The target is a transketolase C-terminal domain-containing protein from Bacillota, possibly just one domain of it. The site is a helix and a neighbouring strand, with a loop between them, and the binder is a 120-residue nanobody.

Target sequence: FDPKADWQLFGEEQAPVVLVTYGRICSEVISAMELLQQQGISAAVIKLGRILPLPQQAVQAALKAQDVFFVEEGIKNGGIGQLFGQALLEQDYKGRYRIAAVDNRFIEQATVARATTLAGLDANGIADSCLRWLG

Starting nanobody: QVQLQESGGGLVQPGGSLRLSCAASGLTGPPAISSWYRQAPGKERELVATTRASDGSTQYADSVKGRFTISRDNAKNTVSLQMNSLKPEDTAVYYCNLLARDGYDYAFYWGQGTQVTVSS

Predicted starting complex, target first:
């Protein structure tokens, strides 16, 4: 682990499921990857060390996935997950993309109680969210 | 079930105008990002225009600035692209893309595309 790197990959380089994250939640996202692996899902984590501009190689590494989950502690607006999704599309990403932005859900009043559960989440909540999307 | 349907494409002469529309159903809230992409034969898909709900900002590809205008109607869950001063190089299939919710998580949703042809 190099805290000065632009980005890092944890897990398999060609995993069909990739979680992308930045910041202090990264340790919970890595633990969520391990929980998914215990359930038989091949998964990896891309940690972004630099977010503006986004590391091009991190976007390219995510292009190989069938499913990309961007996990971030919510921000009051826009989020890096929206920028990462746009970067994927600009490189003709053909897979599925979902953002689990815990604080963004407070914009949706009907989801406040569920967003609080996810907002306080550890690895289990992140893994459960991924499993529900994967079906 | 989220579904997106584009309309408003067609054949138009150079210098003409078209208005594309993207109707969405099954959303549980307004999209965070609404975009139009296009893909010409033999070329890669490219971003044409985008608008963000968070600050109302818009972005356009350099090739369409001043000619195209993206707009939203949240009451009807539609996003539109007004295309003026059309050129032959604008010929493409145009796709609506939304980053939006069908519950509590955001995801990409794509329309099926509408053909725009600019020729004499």
């Amino acid at each position: 682990f190099d805290p000065k790197a632009d980005w890092q990959l944890f897990g398999e380089e060609q995993a069909p499921v990739v979680l992308v994250t930045y910041g202090r939640i990264c340790s919970e996202v890595i633990s969520a990857m391990e929980l998914l692996q215990q359930q038989g899902i091949s998964a990896a984590v891309i940690k972004l060390g630099r977010i503006l501009p986004l590391p091009q190689q991190a976007v390219q590494a995510a292009l190989k996935a069938q499913d990309v989950f961007f996990v971030e502690e919510g921000i009051k607006n826009g989020g890096i997950g929206q920028l990462f999704g746009q970067a994927l599309l600009e490189q003709d990403y053909k897979g599925r993309y979902r953002i689990a932005a815990v604080d963004n859900r407070f914009i949706e009043q009907a989801t406040v109680a569920r967003a609080t559960t996810l907002a306080g989440l550890d690895a289990n909540g992140i893994a459960d969210s991924c499993l529900r999307w994967l079906g | 079930q989220v579904q997106l349907q584009e309309s408003g494409g067609g054949l138009v002469q150079p210098g003409g105008s078209l208005r594309l529309s993207c109707a969405a159903s099954g959303l549980t809230g307004p999209p965070a990002i609404s975009s139009w992409y296009r893909q010409a034969p033999g070329k890669e898909r490219e971003l044409v225009a985008t608008t963000r709900a968070s600050d109302g900002s818009t972005q356009y590809a350099d090739s369409v600035k001043g000619r195209f205008t993206i707009s939203r109607d949240n009451a009807k869950n539609t996003v539109s692209l007004q295309m003026n001063s059309l050129k032959p190089e604008d010929t493409a299939v145009y796709y609506c893309n939304l980053l939006a919710r069908d519950g509590y998580d955001y995801a990409f949703y794509w329309g099926q595309g509408t053909q725009v042809t600019v020729s004499s």

Numbering runs sequentially along each chain rather than by an antibody scheme. All structures and binding outcomes here are computed, and none has been tested experimentally.

At the start, the binder's CDR3 lies along the target's strand, where binder Y106 and F108 pair backbones with target I99 and Y97. Binder D102 and D105 form salt bridges with target R98. On the helix, binder I33 and L99 meet target Q82, binder R52 hydrogen-bonds to target Q86, and binder Y37, F108 and W110 touch target L89. Each candidate puts substitutions into the working design, the best nanobody so far.

Is a candidate with R52N and A107E worse at binding than the working design? No, they are predicted to be comparable. In CDR2, asparagine loses the hydrogen bond to target Q86, while the CDR3 glutamate adds a salt bridge to target R98. These may cancel, or neither may matter much. We keep the starting design.

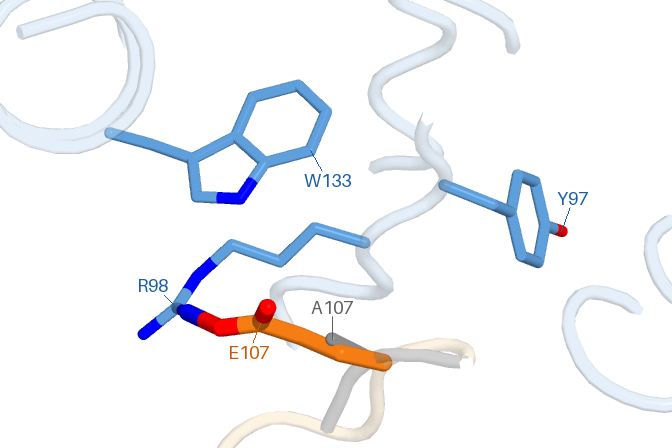
A107E near target Y97, R98 and W133, with the old side chain gray, the new one orange and target residues blue. Each close-up shows one of several predicted models, with close polar atoms joined by dashes; some don't hold up in repeat predictions, and the text doesn't count them.

What does D105Q do to recognition of the target? Predicted recognition suffers. The aspartate lies against target R98 and pairs with its charge, whereas neutral glutamine leaves the binder without a reliable pose. This design seems to depend on that salt bridge, so D105 stays.

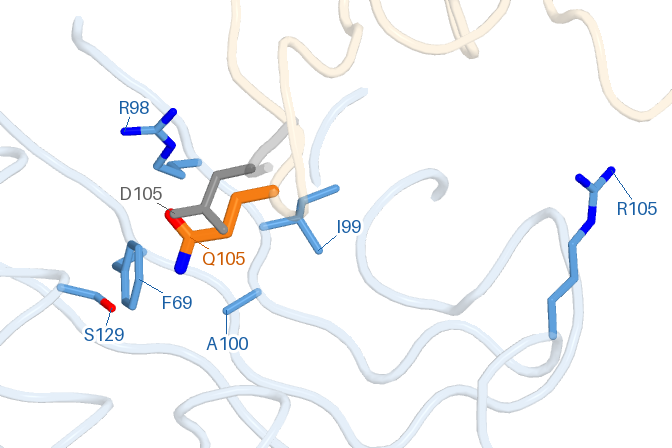
D105Q with target R98, I99 and A100.

How would R52P change engagement with the target? Modelled engagement is about the same. Proline gives up the hydrogen bond to target Q86, and binder Y37 gains one to the backbone of target L89. The arginine appears dispensable, but with no gain we retain it.

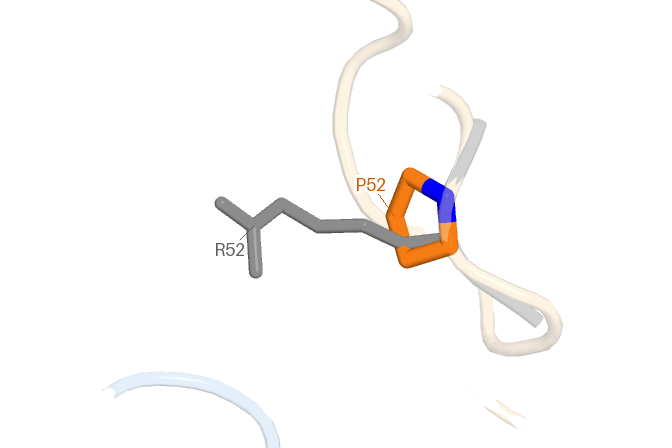
R52P, with the old binder laid onto the new pose and no target residue close enough to draw.

Does binding rise after Y104F? No, the prediction stays flat. Neither ring makes steady contact with the target from this CDR3 position, so the hydroxyl probably has little to offer. The substitution is left behind.

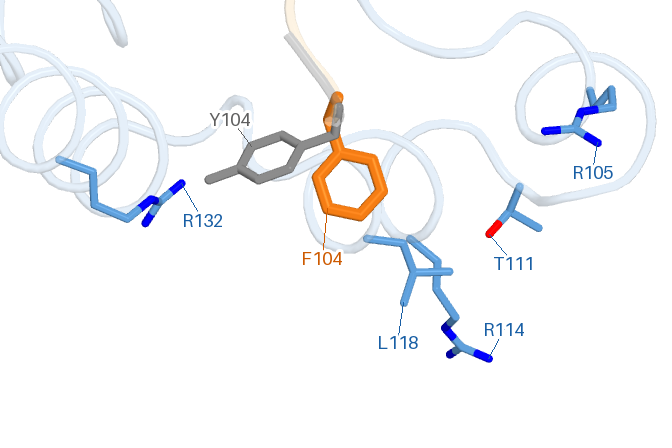
Y104F with target R105, T111, R114 and L118.

Are R52Y and D105P together an upgrade? No, they are a predicted downgrade, and we drop them. The residues that bond to target Q86 and R98 are both replaced, and no convincing pose emerges. Losing the acid is a plausible cause, though the tyrosine or proline's rigid backbone could contribute.

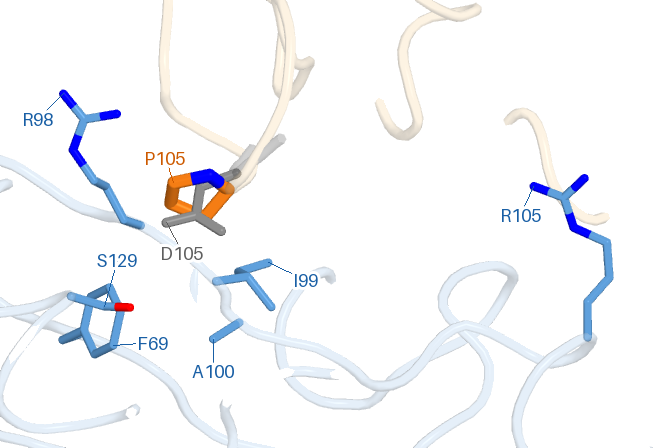
D105P with target R98, I99 and A100.

Would R101K with D105N compromise the binder's hold? Yes, the hold is expected to weaken, and the pair is rejected. Binder R101 has no steady contact to lose, while asparagine keeps aspartate's shape without its charge. The pose is again uncertain, which hints that charge opposite target R98 matters in this design.

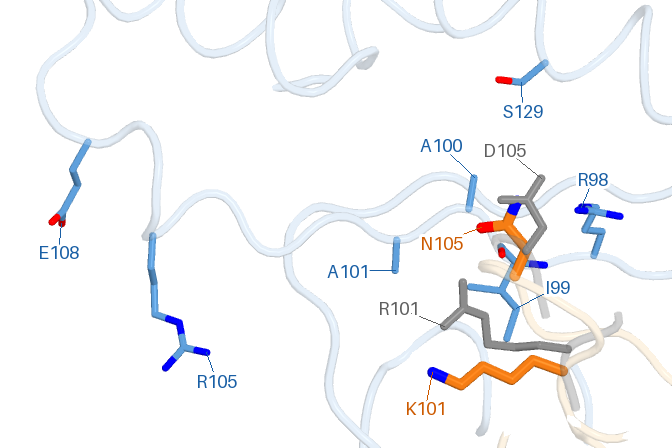
D105N and R101K with target R98, I99, A100 and E108.

Does a candidate with T50Y and N97M bind worse? No, it is predicted to bind far better, and it becomes the working design. The small polar originals only graze the helix. Now tyrosine reaches from CDR2 to lie against target Q86, L89 and E90, hydrogen-bonding to Q86 and E90, and methionine at the base of CDR3 meets target L89.

Binder L47 also settles onto that leucine as binder Y37 and F108 leave it, and binder Y106 gains a hydrogen bond to target Q82. Covering a greasy side chain while satisfying its polar neighbours likely explains the gain, though we cannot divide the credit between the substitutions.

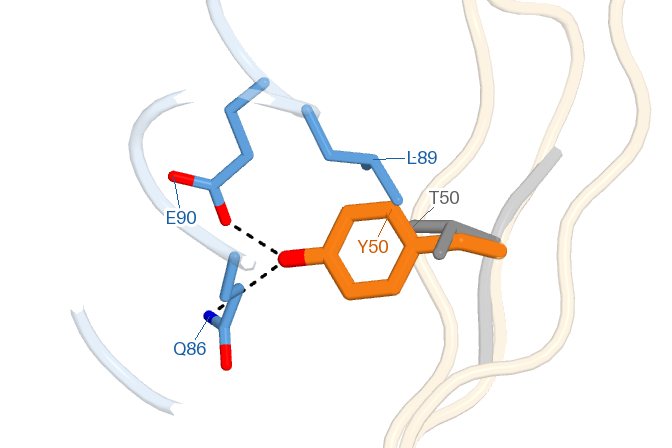
T50Y with target Q86, L89 and E90, the old binder laid onto the new pose.

How does S35Y affect recognition? It suffers badly in the prediction, so serine stays. This CDR1 residue only brushes target L89, and tyrosine yields no dependable pose. The ring probably needs more room than the space beside the helix allows.

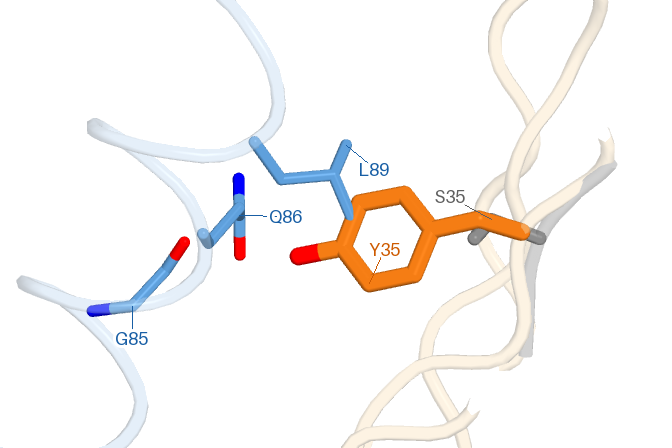
S35Y with target G85, Q86 and L89, the variant laid onto the earlier design's pose.

What would L99K do to engagement? Computed engagement weakens sharply, and we discard the candidate. The binder's leucine sits between helix and strand, against target Q82 and Y97, whereas lysine gives no settled pose. Burying a charge in this seam is presumably costly.

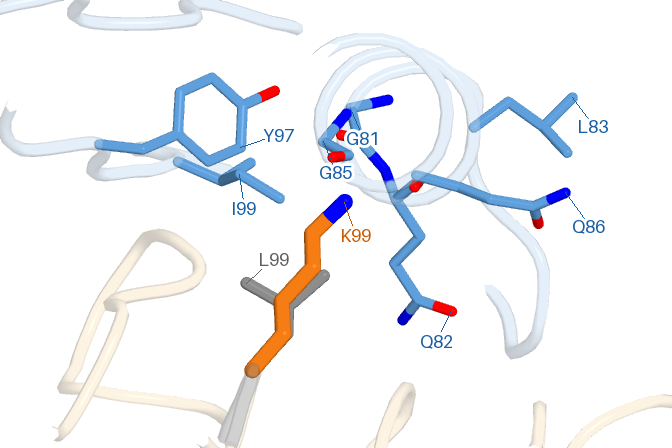
L99K with target Q82, G85, Y97 and I99, the variant laid onto the earlier design's pose.

Does binding rise after Y106E? Yes, predicted binding rises, and we carry the glutamate forward. Like tyrosine, it hydrogen-bonds to target Q82, rests against target Q82 and I99, and pairs with the latter's backbone. Binder L99 now also reaches target I99, so a slimmer neighbour may let the seam close better, but the contacts explain little else.

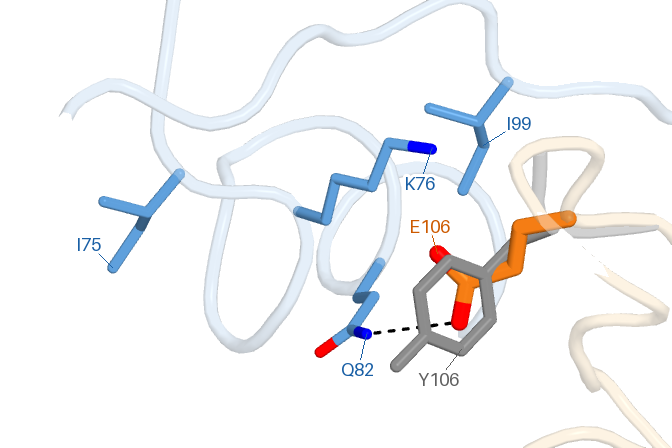
Y106E with target K76, Q82 and I99.

Is D105Q an upgrade on this newer working design? No, it is predicted to be a sideways move, so aspartate remains. Glutamine still lies against target R98, with a hydrogen bond replacing the salt bridge. The same substitution hurt earlier, which suggests that better contacts elsewhere have made this charge less necessary.

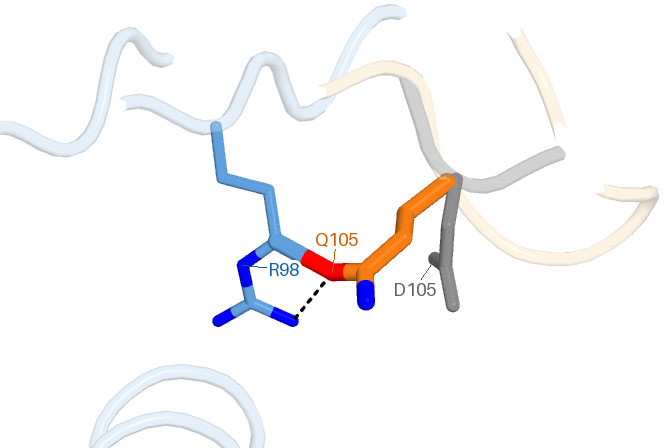
D105Q with target R98.

Would A32G with Y50S loosen the hold? Yes, severely, according to the prediction, and neither is kept. Glycine in CDR1 scarcely reaches target Q82, where alanine made contact. Serine abandons the tyrosine's packing and hydrogen bonds on the helix, and binder L47 and R52 lose their contacts there too. The missing ring is the likelier cause, although it is not tested alone.

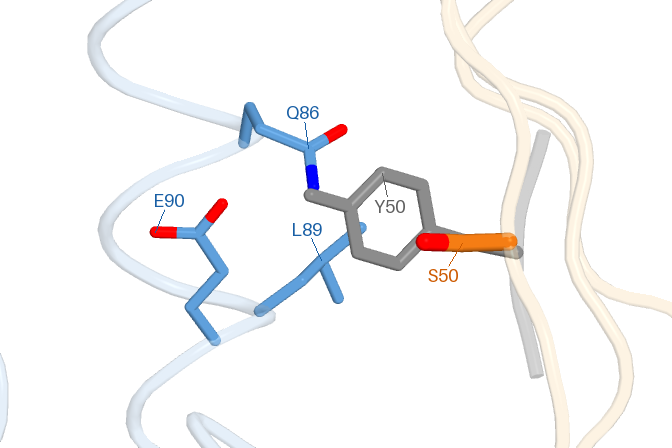
Y50S with target Q86, L89 and E90.

Is a candidate with M97N and E106F worse at binding? Yes, it is predicted to be far worse, and we set it aside. Asparagine hardly reaches target L89, and binder L47 and Y50 slip off that leucine as Y37 and F108 return. Phenylalanine preserves the backbone pairing with target I99 but cannot hydrogen-bond to target Q82. Either loss could be responsible.

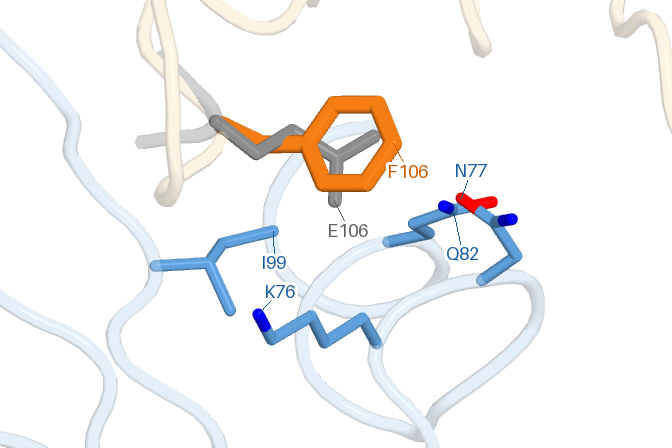
E106F with target K76, Q82 and I99.

How do I33R and S35D affect recognition? Modelled recognition falls steeply, so both are rejected. The pose shifts, with arginine lying on target L89 where isoleucine lay on target Q86. Aspartate, like serine, only skims that leucine. Binder L47 loses its contacts and binder Y50 its hydrogen bond to target Q86, suggesting that charges fit poorly over this part of the helix.

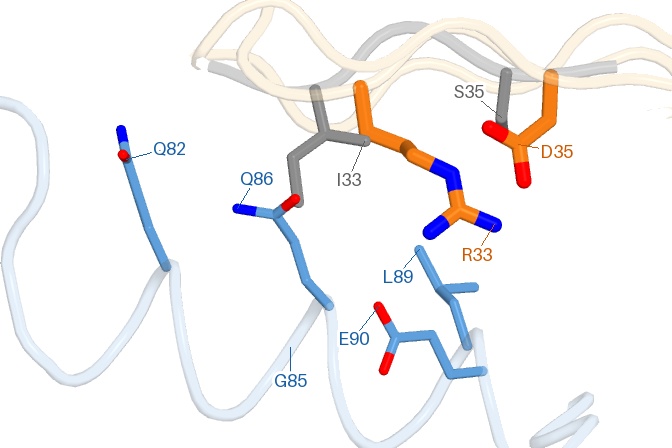
I33R and S35D with target Q82, Q86, L89 and E90.

How would R101E and A107V change engagement? They weaken it in the prediction and are not kept. Glutamate turns a like-charge encounter with target K76 into a salt bridge, and valine touches target R98 and W133 just as alanine does. The contacts do not explain the decline, and an attractive charge pair evidently guarantees nothing.

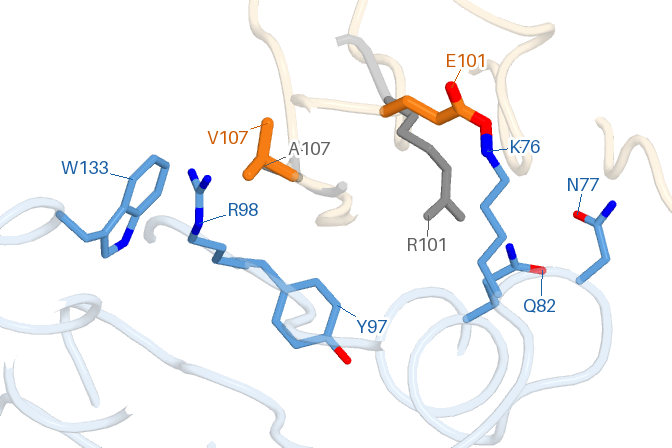
A107V and R101E with target K76, R98 and W133.

Does binding rise with A32H and R101Q? No, it is predicted to fall, and the working design stands. Histidine keeps alanine's contact with target Q82, but glutamine loses arginine's contact with target K76, and binder L99 leaves target I99. Removing the repulsion may not repay the lost packing, or histidine may be too bulky.

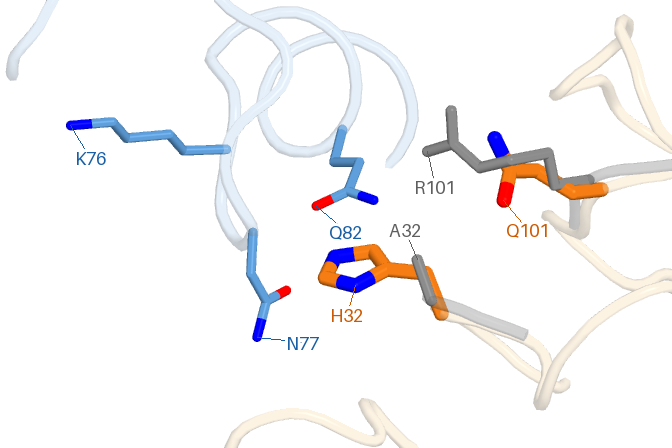
R101Q and A32H with target K76, N77 and Q82.

Is L99F with D105E an upgrade? No, it is a computed downgrade, and we pass over it. Glutamate preserves the salt bridge to target R98, while phenylalanine adds target G85 and Q86 to leucine's contacts. Binder R52 gains a salt bridge to target E90, but binder Y50 loses target Q86, so the larger ring may be crowding the helix.

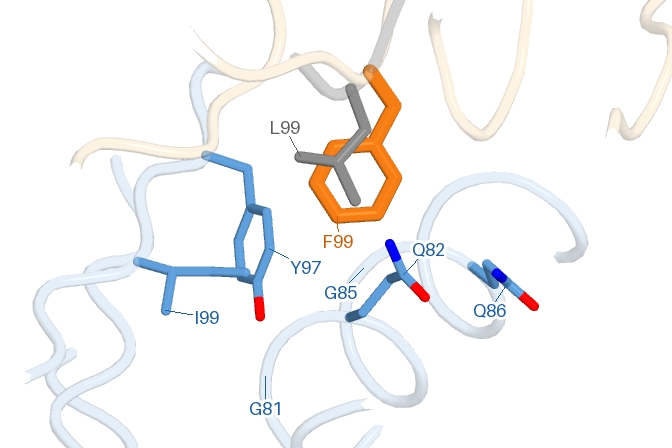
L99F with target Q82, G85, Q86, Y97 and I99.

Would R52P with D102E compromise the hold? No, the hold is expected to tighten, and both are adopted. Proline still rests against target Q86, although the hydrogen bonds to it from binder positions 52 and 50 disappear. Neither acid at binder position 102 makes steady contact in this setting. The contacts leave the gain unexplained, and R52P alone made little difference earlier, so we cannot credit either substitution.

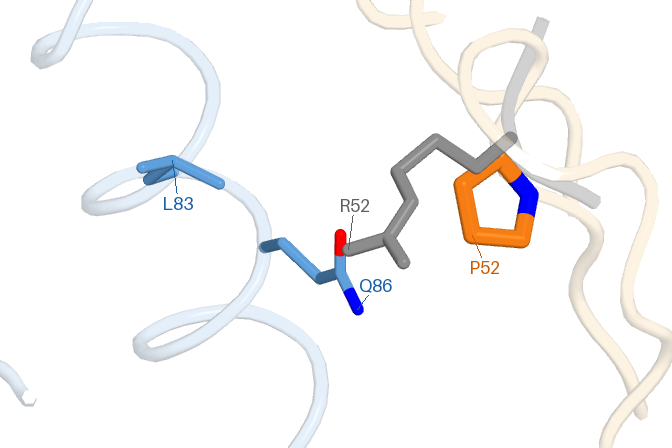
R52P with target L83 and Q86.

This candidate is the best overall, carrying T50Y, R52P, N97M, D102E and Y106E. Its modelled interface is confident, and it is predicted to bind far better than the starting nanobody.

Final nanobody: QVQLQESGGGLVQPGGSLRLSCAASGLTGPPAISSWYRQAPGKERELVAYTPASDGSTQYADSVKGRFTISRDNAKNTVSLQMNSLKPEDTAVYYCMLLAREGYDEAFYWGQGTQVTVSS

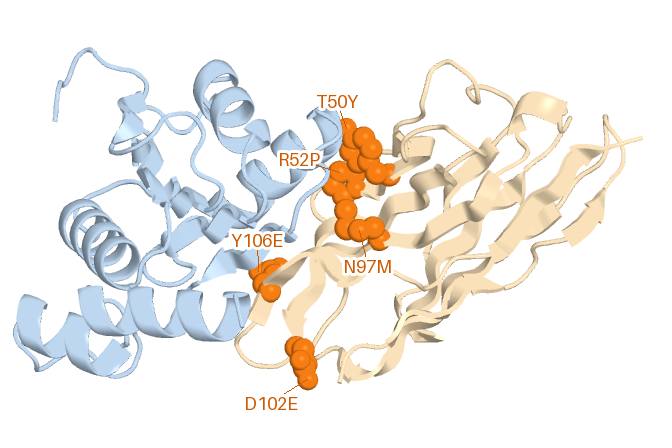
The final complex, with the target pale blue, the binder pale orange and side chains that differ from the start as orange spheres.

So what does this target want? On the helix, the predictions favor covering target L89 with binder L47, M97 and Y50, whose large ring also spans target Q86 and hydrogen-bonds to target E90. Along the strand, they favor backbone pairing from binder positions 106 and 108, with glutamate at 106 hydrogen-bonding to target Q82 and phenylalanine at 108 against target G85 and Y97. Between helix and strand, binder position 99 does best with a medium-sized hydrophobic leucine.

The predictions also favor keeping binder A32, S35 and A107 small and I33 nonpolar, though much of that evidence comes from paired substitutions. An acid at binder position 105 seems to matter most before the helix is well covered. They argue against bulk at binder position 35, lysine at 99, shrinking 50 or 97, and assuming that another salt bridge means better binding.